# Mutational analysis of an antibody Fv designed against glycine cleavage H-protein

The target is glycine cleavage H-protein from Lactobacillaceae: MATKNTYFWTKQQADGTIRVGLNDQGRDDLGQVSFIDLPAVGTELTVGGKFISLEAEKAVTDLESPVAGTIVAVNEQLADQPEALSSSDDQQNWIVAVK

The starting binder is an antibody Fv: VH: EVQLQESGPSLVKPSQTLSLTCSVTGDSKISDLWSWIRKFPGNKLEYMGYIYDPEHKHYHPSLKSRISITRDTSKNQHYLQLSSVTTEDTATYYCANGILEYWGEGTLVTVSA VL: DIVLTQSPATLSVTPGDSVSLSCRASQSISKYLHWYQQKSHESPRLLIKYASTLESGIPSRFSGSGSGTDFTLSINSVETEDFGMYFCQQNRRTPWTFGGGTKLEIK

Predicted starting complex, target first:
């Protein structure tokens, strides 16, 4: 199991949220993602607690949250187009916003 | 213990704006996620929208042009505005908190000429 | 929009019977399915969140199962206070939607 924050970038936003997305290490280690079990708005996250499950070319894995707080936005595109996580563009590979 | 109570008019005429207030009382270890839901005659529930803060909110697409959900944190109140109502907007309106753990008592609003 | 189809529409039982209520989603919603009870003249009450997690204060005779598209609410040994409407609700994708409900009534 990956350690906390191994596969995720986090970025503080001006609106007070923290965006979370898949970083380069995650893309390299996992390969192309074919399925992501996206969380929903309103979910409470804890650091090291349950976050997402992925099915990917090189692994099927459960990943832990790098942040704590309430999910206030989700990149719903990933439900239908999980391959967007393979992009290095943060506008494509973000997963949630947390506050 | 948290209590939610809807208030506002029970009768609104077509083309008017429906305005409802959700008041929150009690010990407040509750989510900042606030929702409005309505129940039509015939037991059909519709999720109208939610607000977490002014920058994180969502409205049902069919209501987007007519709905506004706002909050006043200093008064512990949340508001629903629904403009240009018709008889099809007749329903019991509920406010709710979180992933709908807490619901208000509901208020029946009838839209009639 | 994700459509939730509940069946049966009405379920008539005697107190003491065990029952299962079905909710089927038009596309996968993973575990993001919640169950509510609404009795006459009352507000909905959350019973089960995230498909299978019993809400605090809800009797253990209620349980939920399922993932993906097919979900079940089970009530072991129905009690007289259990009669009323039961709704499922998804929050996986906006707009969040409810099922049409199942009426649990006394036989």
């Amino acid at each position: 199991m990956a350690t906390k924050n191994t596969y995720f970038w986090t970025k503080q936003q001006a609106d007070g949220t923290i965006r979370v997305g898949l970083n380069d290490q995650g893309r390299d280690d996992l390969g192309q993602v074919s399925f992501i079990d996206l969380p929903a708005v309103g979910t409470e996250l804890t650091v090291g607690g349950k976050f997402i499950s992925l099915e990917a070319e090189k692994a099927v894995t459960d990943l832990e949250s790098p942040v704590a707080g309430t999910i206030v936005a989700v990149n719903e595109q990933l439900a239908d187009q999980p391959e967007a996580l393979s992009s290095s563009d943060d506008q494509q590979n973000w997963i949630v916003a947390v506050k | 213990e948290v209590q939610l109570q809807e208030s506002g008019p029970s009768l609104v005429k077509p083309s008017q704006t429906l305005s409802l207030t959700c008041s929150v009382t009690g010990d407040s270890k509750i989510s900042d996620l606030w929702s409005w839901i309505r129940k039509f005659p015939g037991n059909k529930l519709e999720y109208m929208g939610y607000i977490y803060d002014p920058e994180h909110k969502h409205y049902h697409p069919s209501l987007k042009s007519r709905i506004s959900i706002t909050r006043d944190t200093s008064k512990n109140q949340h508001y629903l505005q629904l403009s240009s109502v018709t008889t099809e907007d007749t329903a019991t309106y509920y406010c709710a908190n979180g992933i709908l753990e807490y619901w208000g008592e509901g208020t029946l609003v009838t839209v009639s000429a | 929009d994700i459509v939730l189809t509940q069946s049966p529409a009405t379920l008539s039982v005697t107190p003491g019977d065990s029952v299962s209520l079905s909710c089927r989603a038009s596309q996968s919603i993973s575990k993001y399915l919640h169950w509510y009870q609404q009795k006459s003249h009352e507000s909905p009450r959350l019973l089960i969140k995230y498909a299978s997690t019993l809400e605090s204060g809800i009797p253990s005779r209620f349980s939920g199962s399922g993932s993906g598209t097919d979900f079940t609410l089970s009530i072991n040994s129905v009690e007289t206070e259990d009669f009323g409407m039961y709704f499922c609700q998804q929050n996986r994708r906006t707009p969040w939607t409810f099922g049409g409900g199942t009426k649990l009534e006394i036989k």

Residues of the binder's heavy chain (HC) and light chain (LC) are numbered sequentially along each chain. All structures and outcomes described here are computational predictions, and none has been measured.

The site centres on a nonpolar target loop, L38 to V41, and the strand residues G42, T70 and V72. Its charged residues are the acidic D15, D37, E76 and D80 and the basic K99. In the starting complex, HC L33, HC Y50 and LC W96 gather around target V41. Each candidate is compared with the parent sequence, the best design up to that point.

## LC Y32→N

For binding to the target, LC Y32→N is predicted to be harmful. The CDR-L1 tyrosine lies against target L38, P39 and A40 and hydrogen-bonds to the L38 backbone. The candidate cannot be placed reliably, but the smaller asparagine probably covers less of this nonpolar loop. Tyrosine is retained.

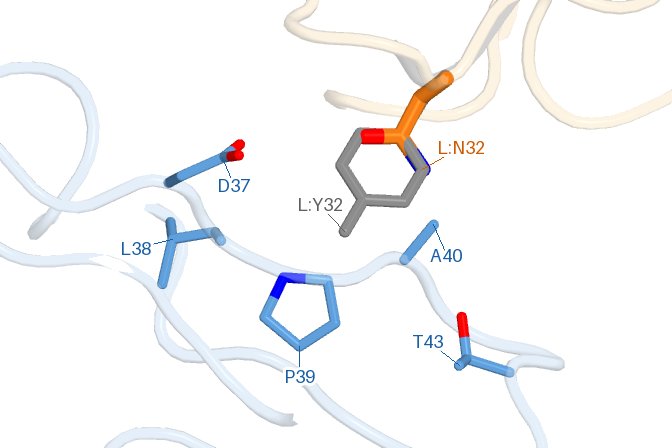
LC Y32→N is shown with the old side chain in gray, the new in orange, and target D37, L38, P39, A40 and T43 in blue. In every panel, a dashed line is a polar contact in that particular model; the text goes by what most predictions agree on, which may be fewer bonds.

## LC S30→A

With LC S30→A, predicted affinity for the target worsens. The CDR-L1 serine hydrogen-bonds to target D37. The new arrangement is uncertain, although alanine lacks the hydroxyl and may be too small to offer another contact in its place. Serine stays.

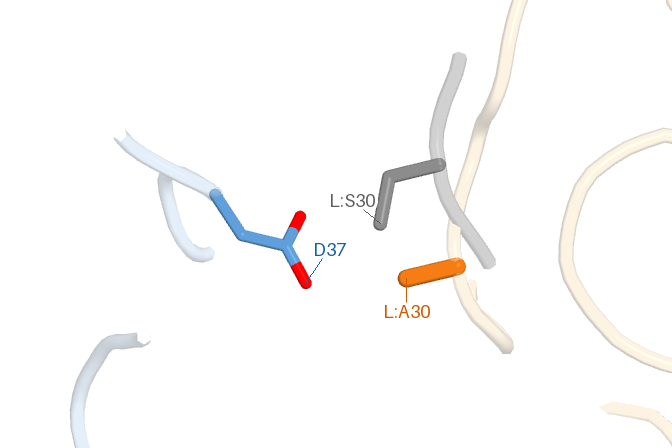
LC S30→A is shown beside target D37.

## HC E55→R + LC Y32→F

Given HC E55→R + LC Y32→F, modelled binding drops sharply. In the parent sequence, HC E55 of CDR-H2 sits near the like charge of target D15, while LC Y32 bonds to the target L38 backbone. Arginine might relieve the repulsion, whereas phenylalanine removes a hydrogen-bonding group. Without a dependable structure or separate tests, the cause is unresolved, and both mutations are discarded.

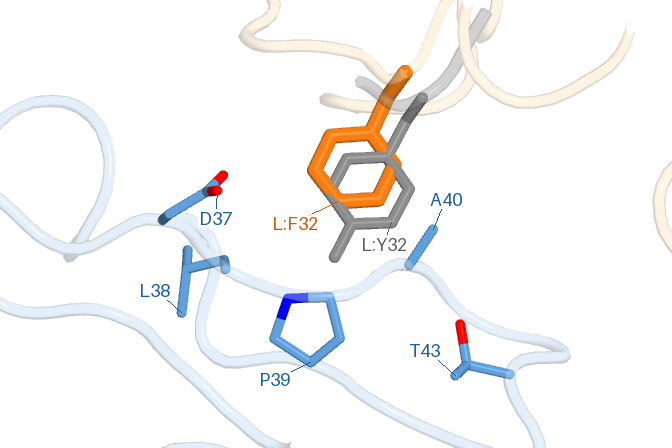
LC Y32→F is shown with target D37 to A40 and T43.

## LC R92→Y

Against the parent sequence, the LC R92→Y candidate roughly ties on predicted affinity. This CDR-L3 arginine only grazes target I36, D37, L38, A40, E76 and A79. Tyrosine brushes the same residues except A79, and LC Y32 loses its packing against target L38. One loosely engaged side chain seems to replace another, and the parent sequence stands.

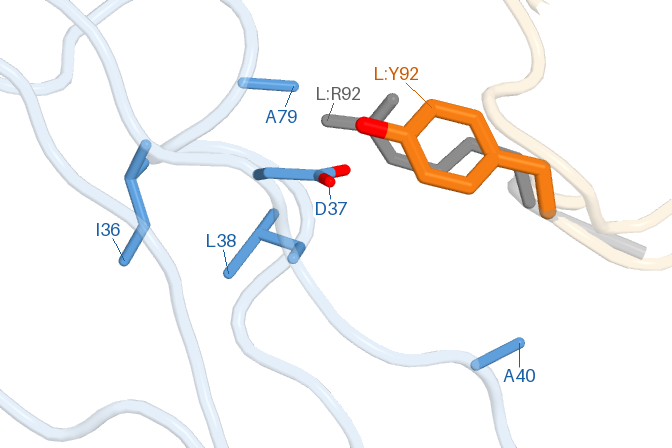
LC R92→Y is shown with target I36, D37, L38, A40 and A79.

## HC Y52→W + LC S30→D

The computed effect of HC Y52→W + LC S30→D on binding is a large reduction. HC Y52 of CDR-H2 rests on target T70, V72 and K99 and hydrogen-bonds to the K99 backbone, while LC S30 bonds to target D37. No trustworthy complex emerges. Tryptophan may fit the strands poorly, or aspartate may repel D37; neither is kept.

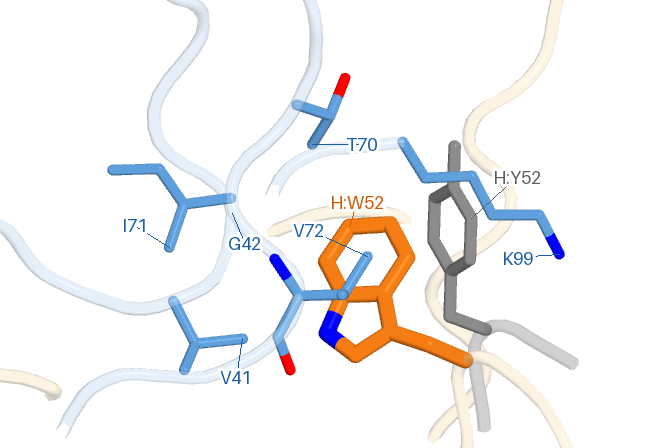
HC Y52→W is shown with target V41, G42, T70 to V72 and K99.

## HC H56→L + LC Y32→F

HC H56→L + LC Y32→F is predicted to be very harmful to binding. HC H56 of CDR-H2 contacts target V72 and D15, hydrogen-bonding to the latter, and LC Y32 bonds to the target L38 backbone. Both replacements remove polar groups, which could explain the loss, though the candidate's geometry is uncertain. The pair is rejected.

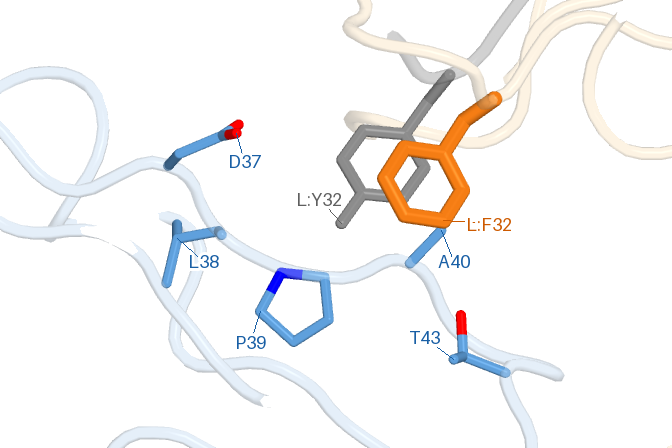
LC Y32→F is shown beside target D37, L38, P39, A40 and T43.

## HC L33→H + HC H56→D

With HC L33→H + HC H56→D, expected affinity worsens greatly. HC L33 of CDR-H1 makes a nonpolar contact with target V41, and HC H56 bonds to target D15. The new contacts cannot be assigned. Histidine may be too polar for V41, and aspartate may be repelled by D15. Neither mutation is carried forward.

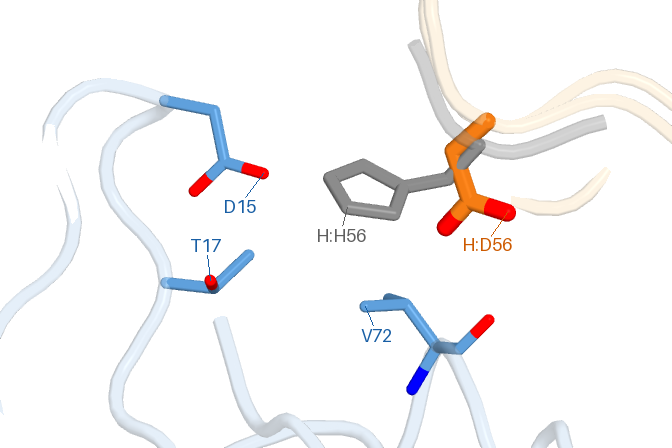
HC H56→D, overlaid on the earlier design's pose, is shown with target D15, T17 and V72.

## HC L33→Y

Given HC L33→Y alone, predicted binding drops steeply. Leucine sits against target V41, but the tyrosine candidate finds no convincing placement. One possibility is that this largely nonpolar patch cannot accommodate the hydroxyl, which needs both room and a hydrogen-bond partner. The parent sequence is unchanged.

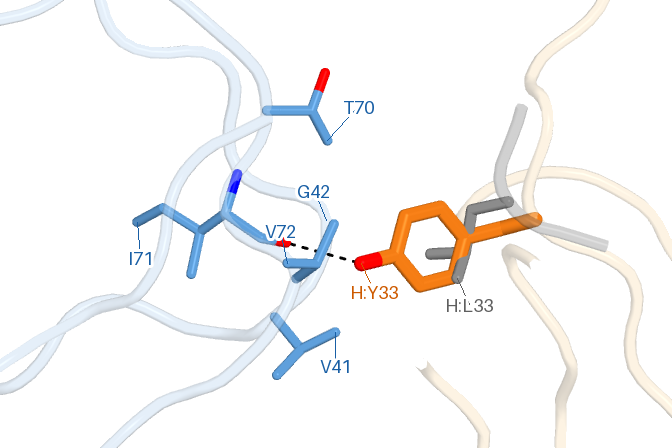
HC L33→Y is shown with target V41, G42 and T70 to V72.

## HC D53→T + LC Y32→F

Against the parent sequence, HC D53→T + LC Y32→F loses heavily on predicted affinity and is dropped. Its structure is unresolved, but threonine cannot preserve the salt bridge from HC D53 of CDR-H2 to target K99, and phenylalanine has no hydroxyl for the target L38 backbone. LC Y32→F has now accompanied three large losses, which casts suspicion on it without isolating its effect.

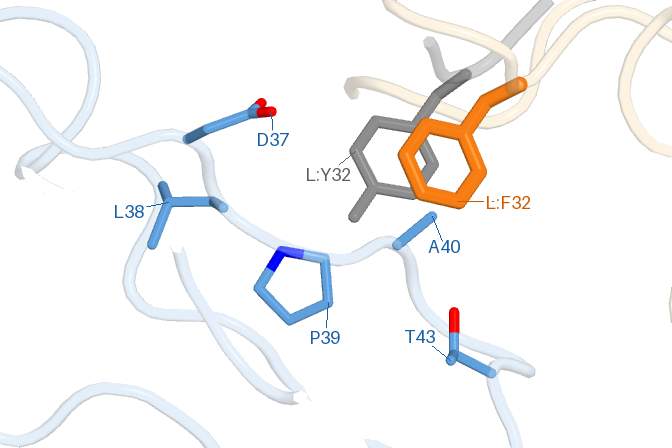
LC Y32→F is drawn with target D37 to A40 and T43.

## LC S30→Y

The effect of LC S30→Y on modelled binding is approximately neutral. Serine's hydrogen bond to target D37 gives way to tyrosine packing against that residue, and LC Y32 gains both packing and a hydrogen bond with D37. These contacts plausibly compensate in a way that alanine cannot. With no clear gain, serine remains.

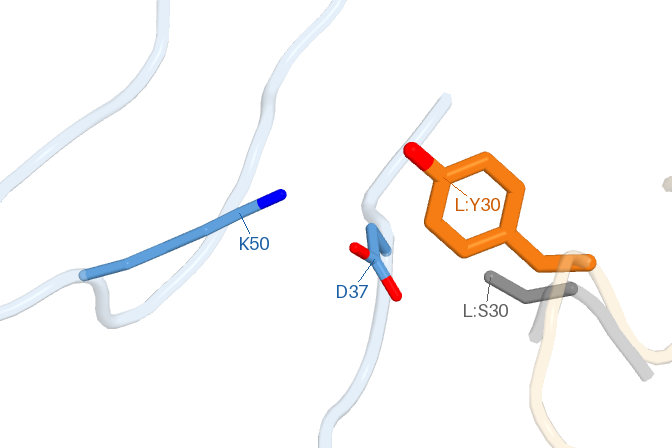
LC S30→Y is shown with target D37 and K50.

## HC L33→F

For binding to the target, HC L33→F is predicted to be beneficial. Leucine contacts target V41, whereas phenylalanine also reaches G42, T70 and V72. Elsewhere, HC Y52 loses its packing on target T70, LC Y32 loses that on target L38, and the close like-charge approach between HC E55 and target D15 disappears.

The ring probably helps by spanning the loop and the neighbouring strand. Its contrast with tyrosine suggests that the hydroxyl, rather than the ring, causes the earlier loss. This candidate becomes the parent sequence.

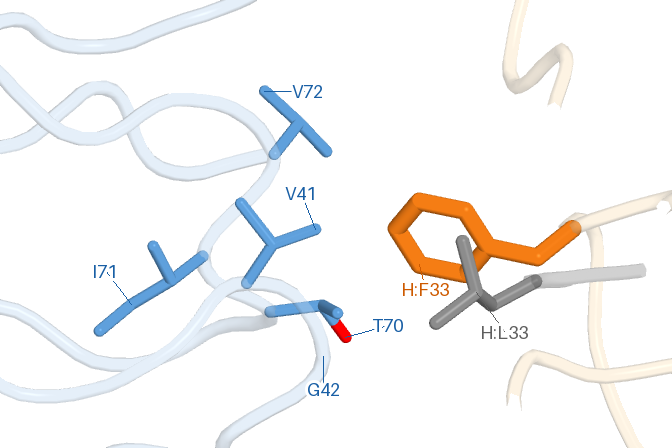
HC L33→F is shown with target V41, G42 and T70 to V72.

## LC S30→H + LC T94→E

With LC S30→H + LC T94→E, computed affinity worsens greatly. LC S30 now only skims target D37, whereas LC T94 of CDR-L3 lies against target E76 and bonds to it through both backbone and side chain. Placing glutamate beside E76 could cause repulsion, but there is no reliable complex to confirm this, and histidine may contribute. Both are discarded.

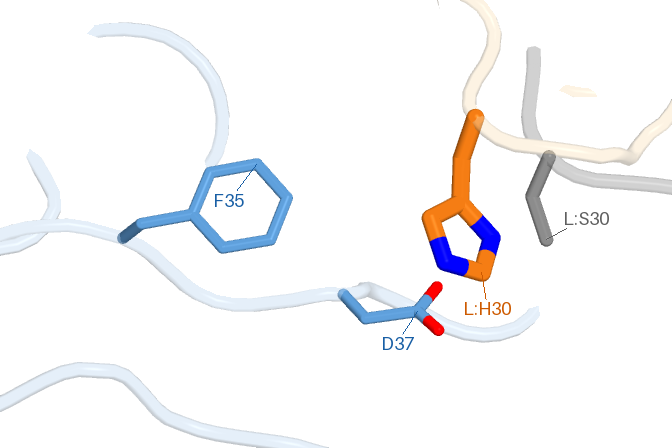
LC S30→H is shown with target F35 and D37.

## HC D53→W + LC R93→N

Given HC D53→W + LC R93→N, expected binding falls sharply. HC D53 pairs with target K99, while LC R93 of CDR-L3 pairs with target D80 and leans on A79. The candidate's orientation is uncertain, but neutral side chains can form neither salt bridge, and either loss could matter. The charged residues stay.

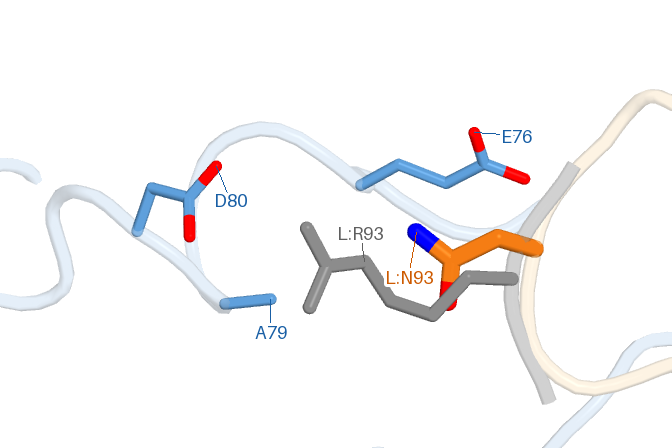
LC R93→N is shown with target E76, A79 and D80.

## LC S30→Y + LC W96→H

Against the parent sequence, LC S30→Y + LC W96→H loses by a wide margin on predicted affinity. LC S30 makes only slight contact with target D37, while LC W96 of CDR-L3 presses against target V41. The new contacts are undetermined. Since LC S30→Y alone is tolerated in the earlier parent sequence, the smaller, more polar histidine is the likelier cause. Neither mutation is adopted.

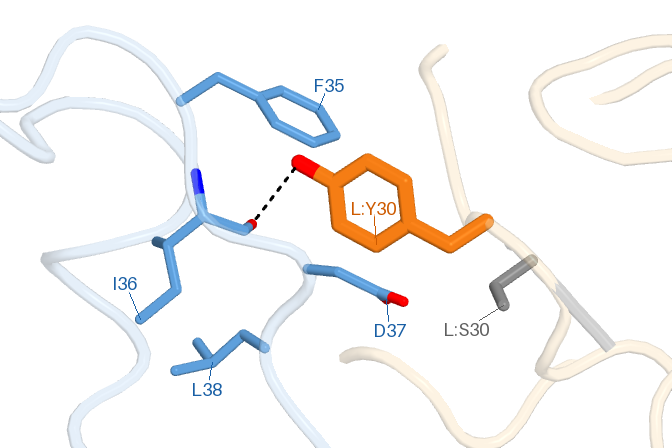
LC S30→Y is shown with target F35 to L38.

## LC T53→E + LC R92→K

The predicted effect of LC T53→E + LC R92→K on binding is an improvement. LC position 53, in CDR-L2, has no persistent target contact before or after. Where LC R92 only brushes the surface, lysine forms a salt bridge with target D37 and a hydrogen bond to the target L38 backbone. LC N91 gains a bond to the target V41 backbone, while HC E55 and HC H56 lose their contacts with target D15.

Lysine's compact charged tip may suit this spot better than arginine's broad one, although neither mutation is tested alone. Both are carried forward.

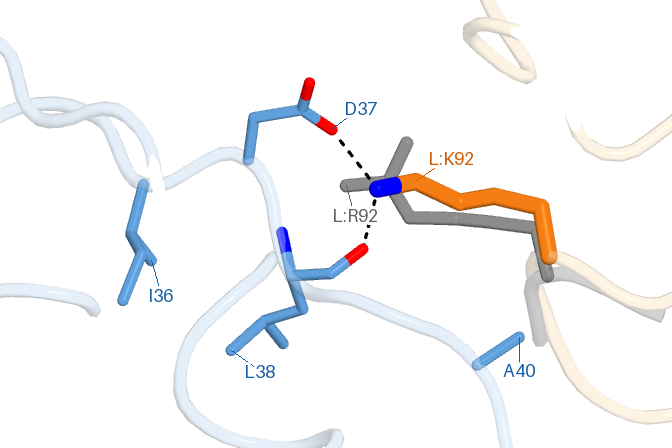
LC R92→K is shown with target I36, D37, L38 and A40.

## HC L33→F + LC T53→E + LC R92→K

The best design overall combines these three mutations: VH: EVQLQESGPSLVKPSQTLSLTCSVTGDSKISDFWSWIRKFPGNKLEYMGYIYDPEHKHYHPSLKSRISITRDTSKNQHYLQLSSVTTEDTATYYCANGILEYWGEGTLVTVSA VL: DIVLTQSPATLSVTPGDSVSLSCRASQSISKYLHWYQQKSHESPRLLIKYASELESGIPSRFSGSGSGTDFTLSINSVETEDFGMYFCQQNKRTPWTFGGGTKLEIK

Its predicted binding is far better than that of the starting Fv, and its interface is modelled with moderate confidence.

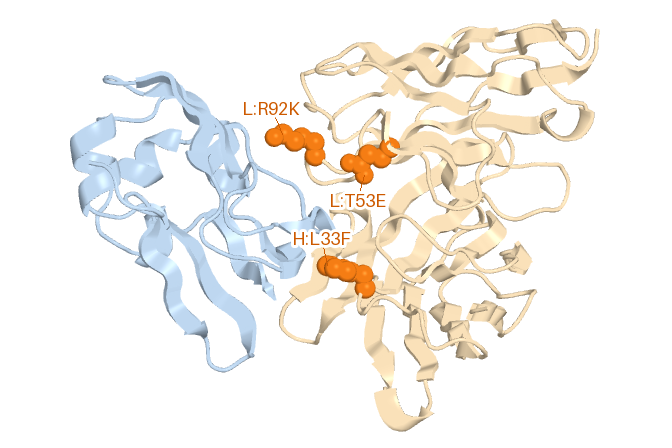
The final complex shows the target in pale blue, the binder in pale orange and the mutated side chains as orange spheres.

The predictions favor an aromatic core around target V41, formed by HC F33, HC Y50 and LC W96. Beside it, HC Y52 and HC H56 cover target V72, and LC Y32 covers target P39 and A40. Around this core they favor complementary charge: aspartate at HC 53 for target K99, lysine at LC 92 for target D37, and arginine at LC 93 for target E76 and D80. LC T94 supplies neutral hydrogen bonding to target E76, and LC 30 appears to need a side chain that engages target D37, as serine or tyrosine can.

Single mutations argue against tyrosine at HC 33, asparagine at LC 32 and alanine at LC 30. With less certainty, since the evidence comes from pairs, the predictions also disfavor placing acids opposite target D15, D37 or E76, removing the salt bridges or the LC Y32 hydroxyl, and bringing polar side chains against target V41.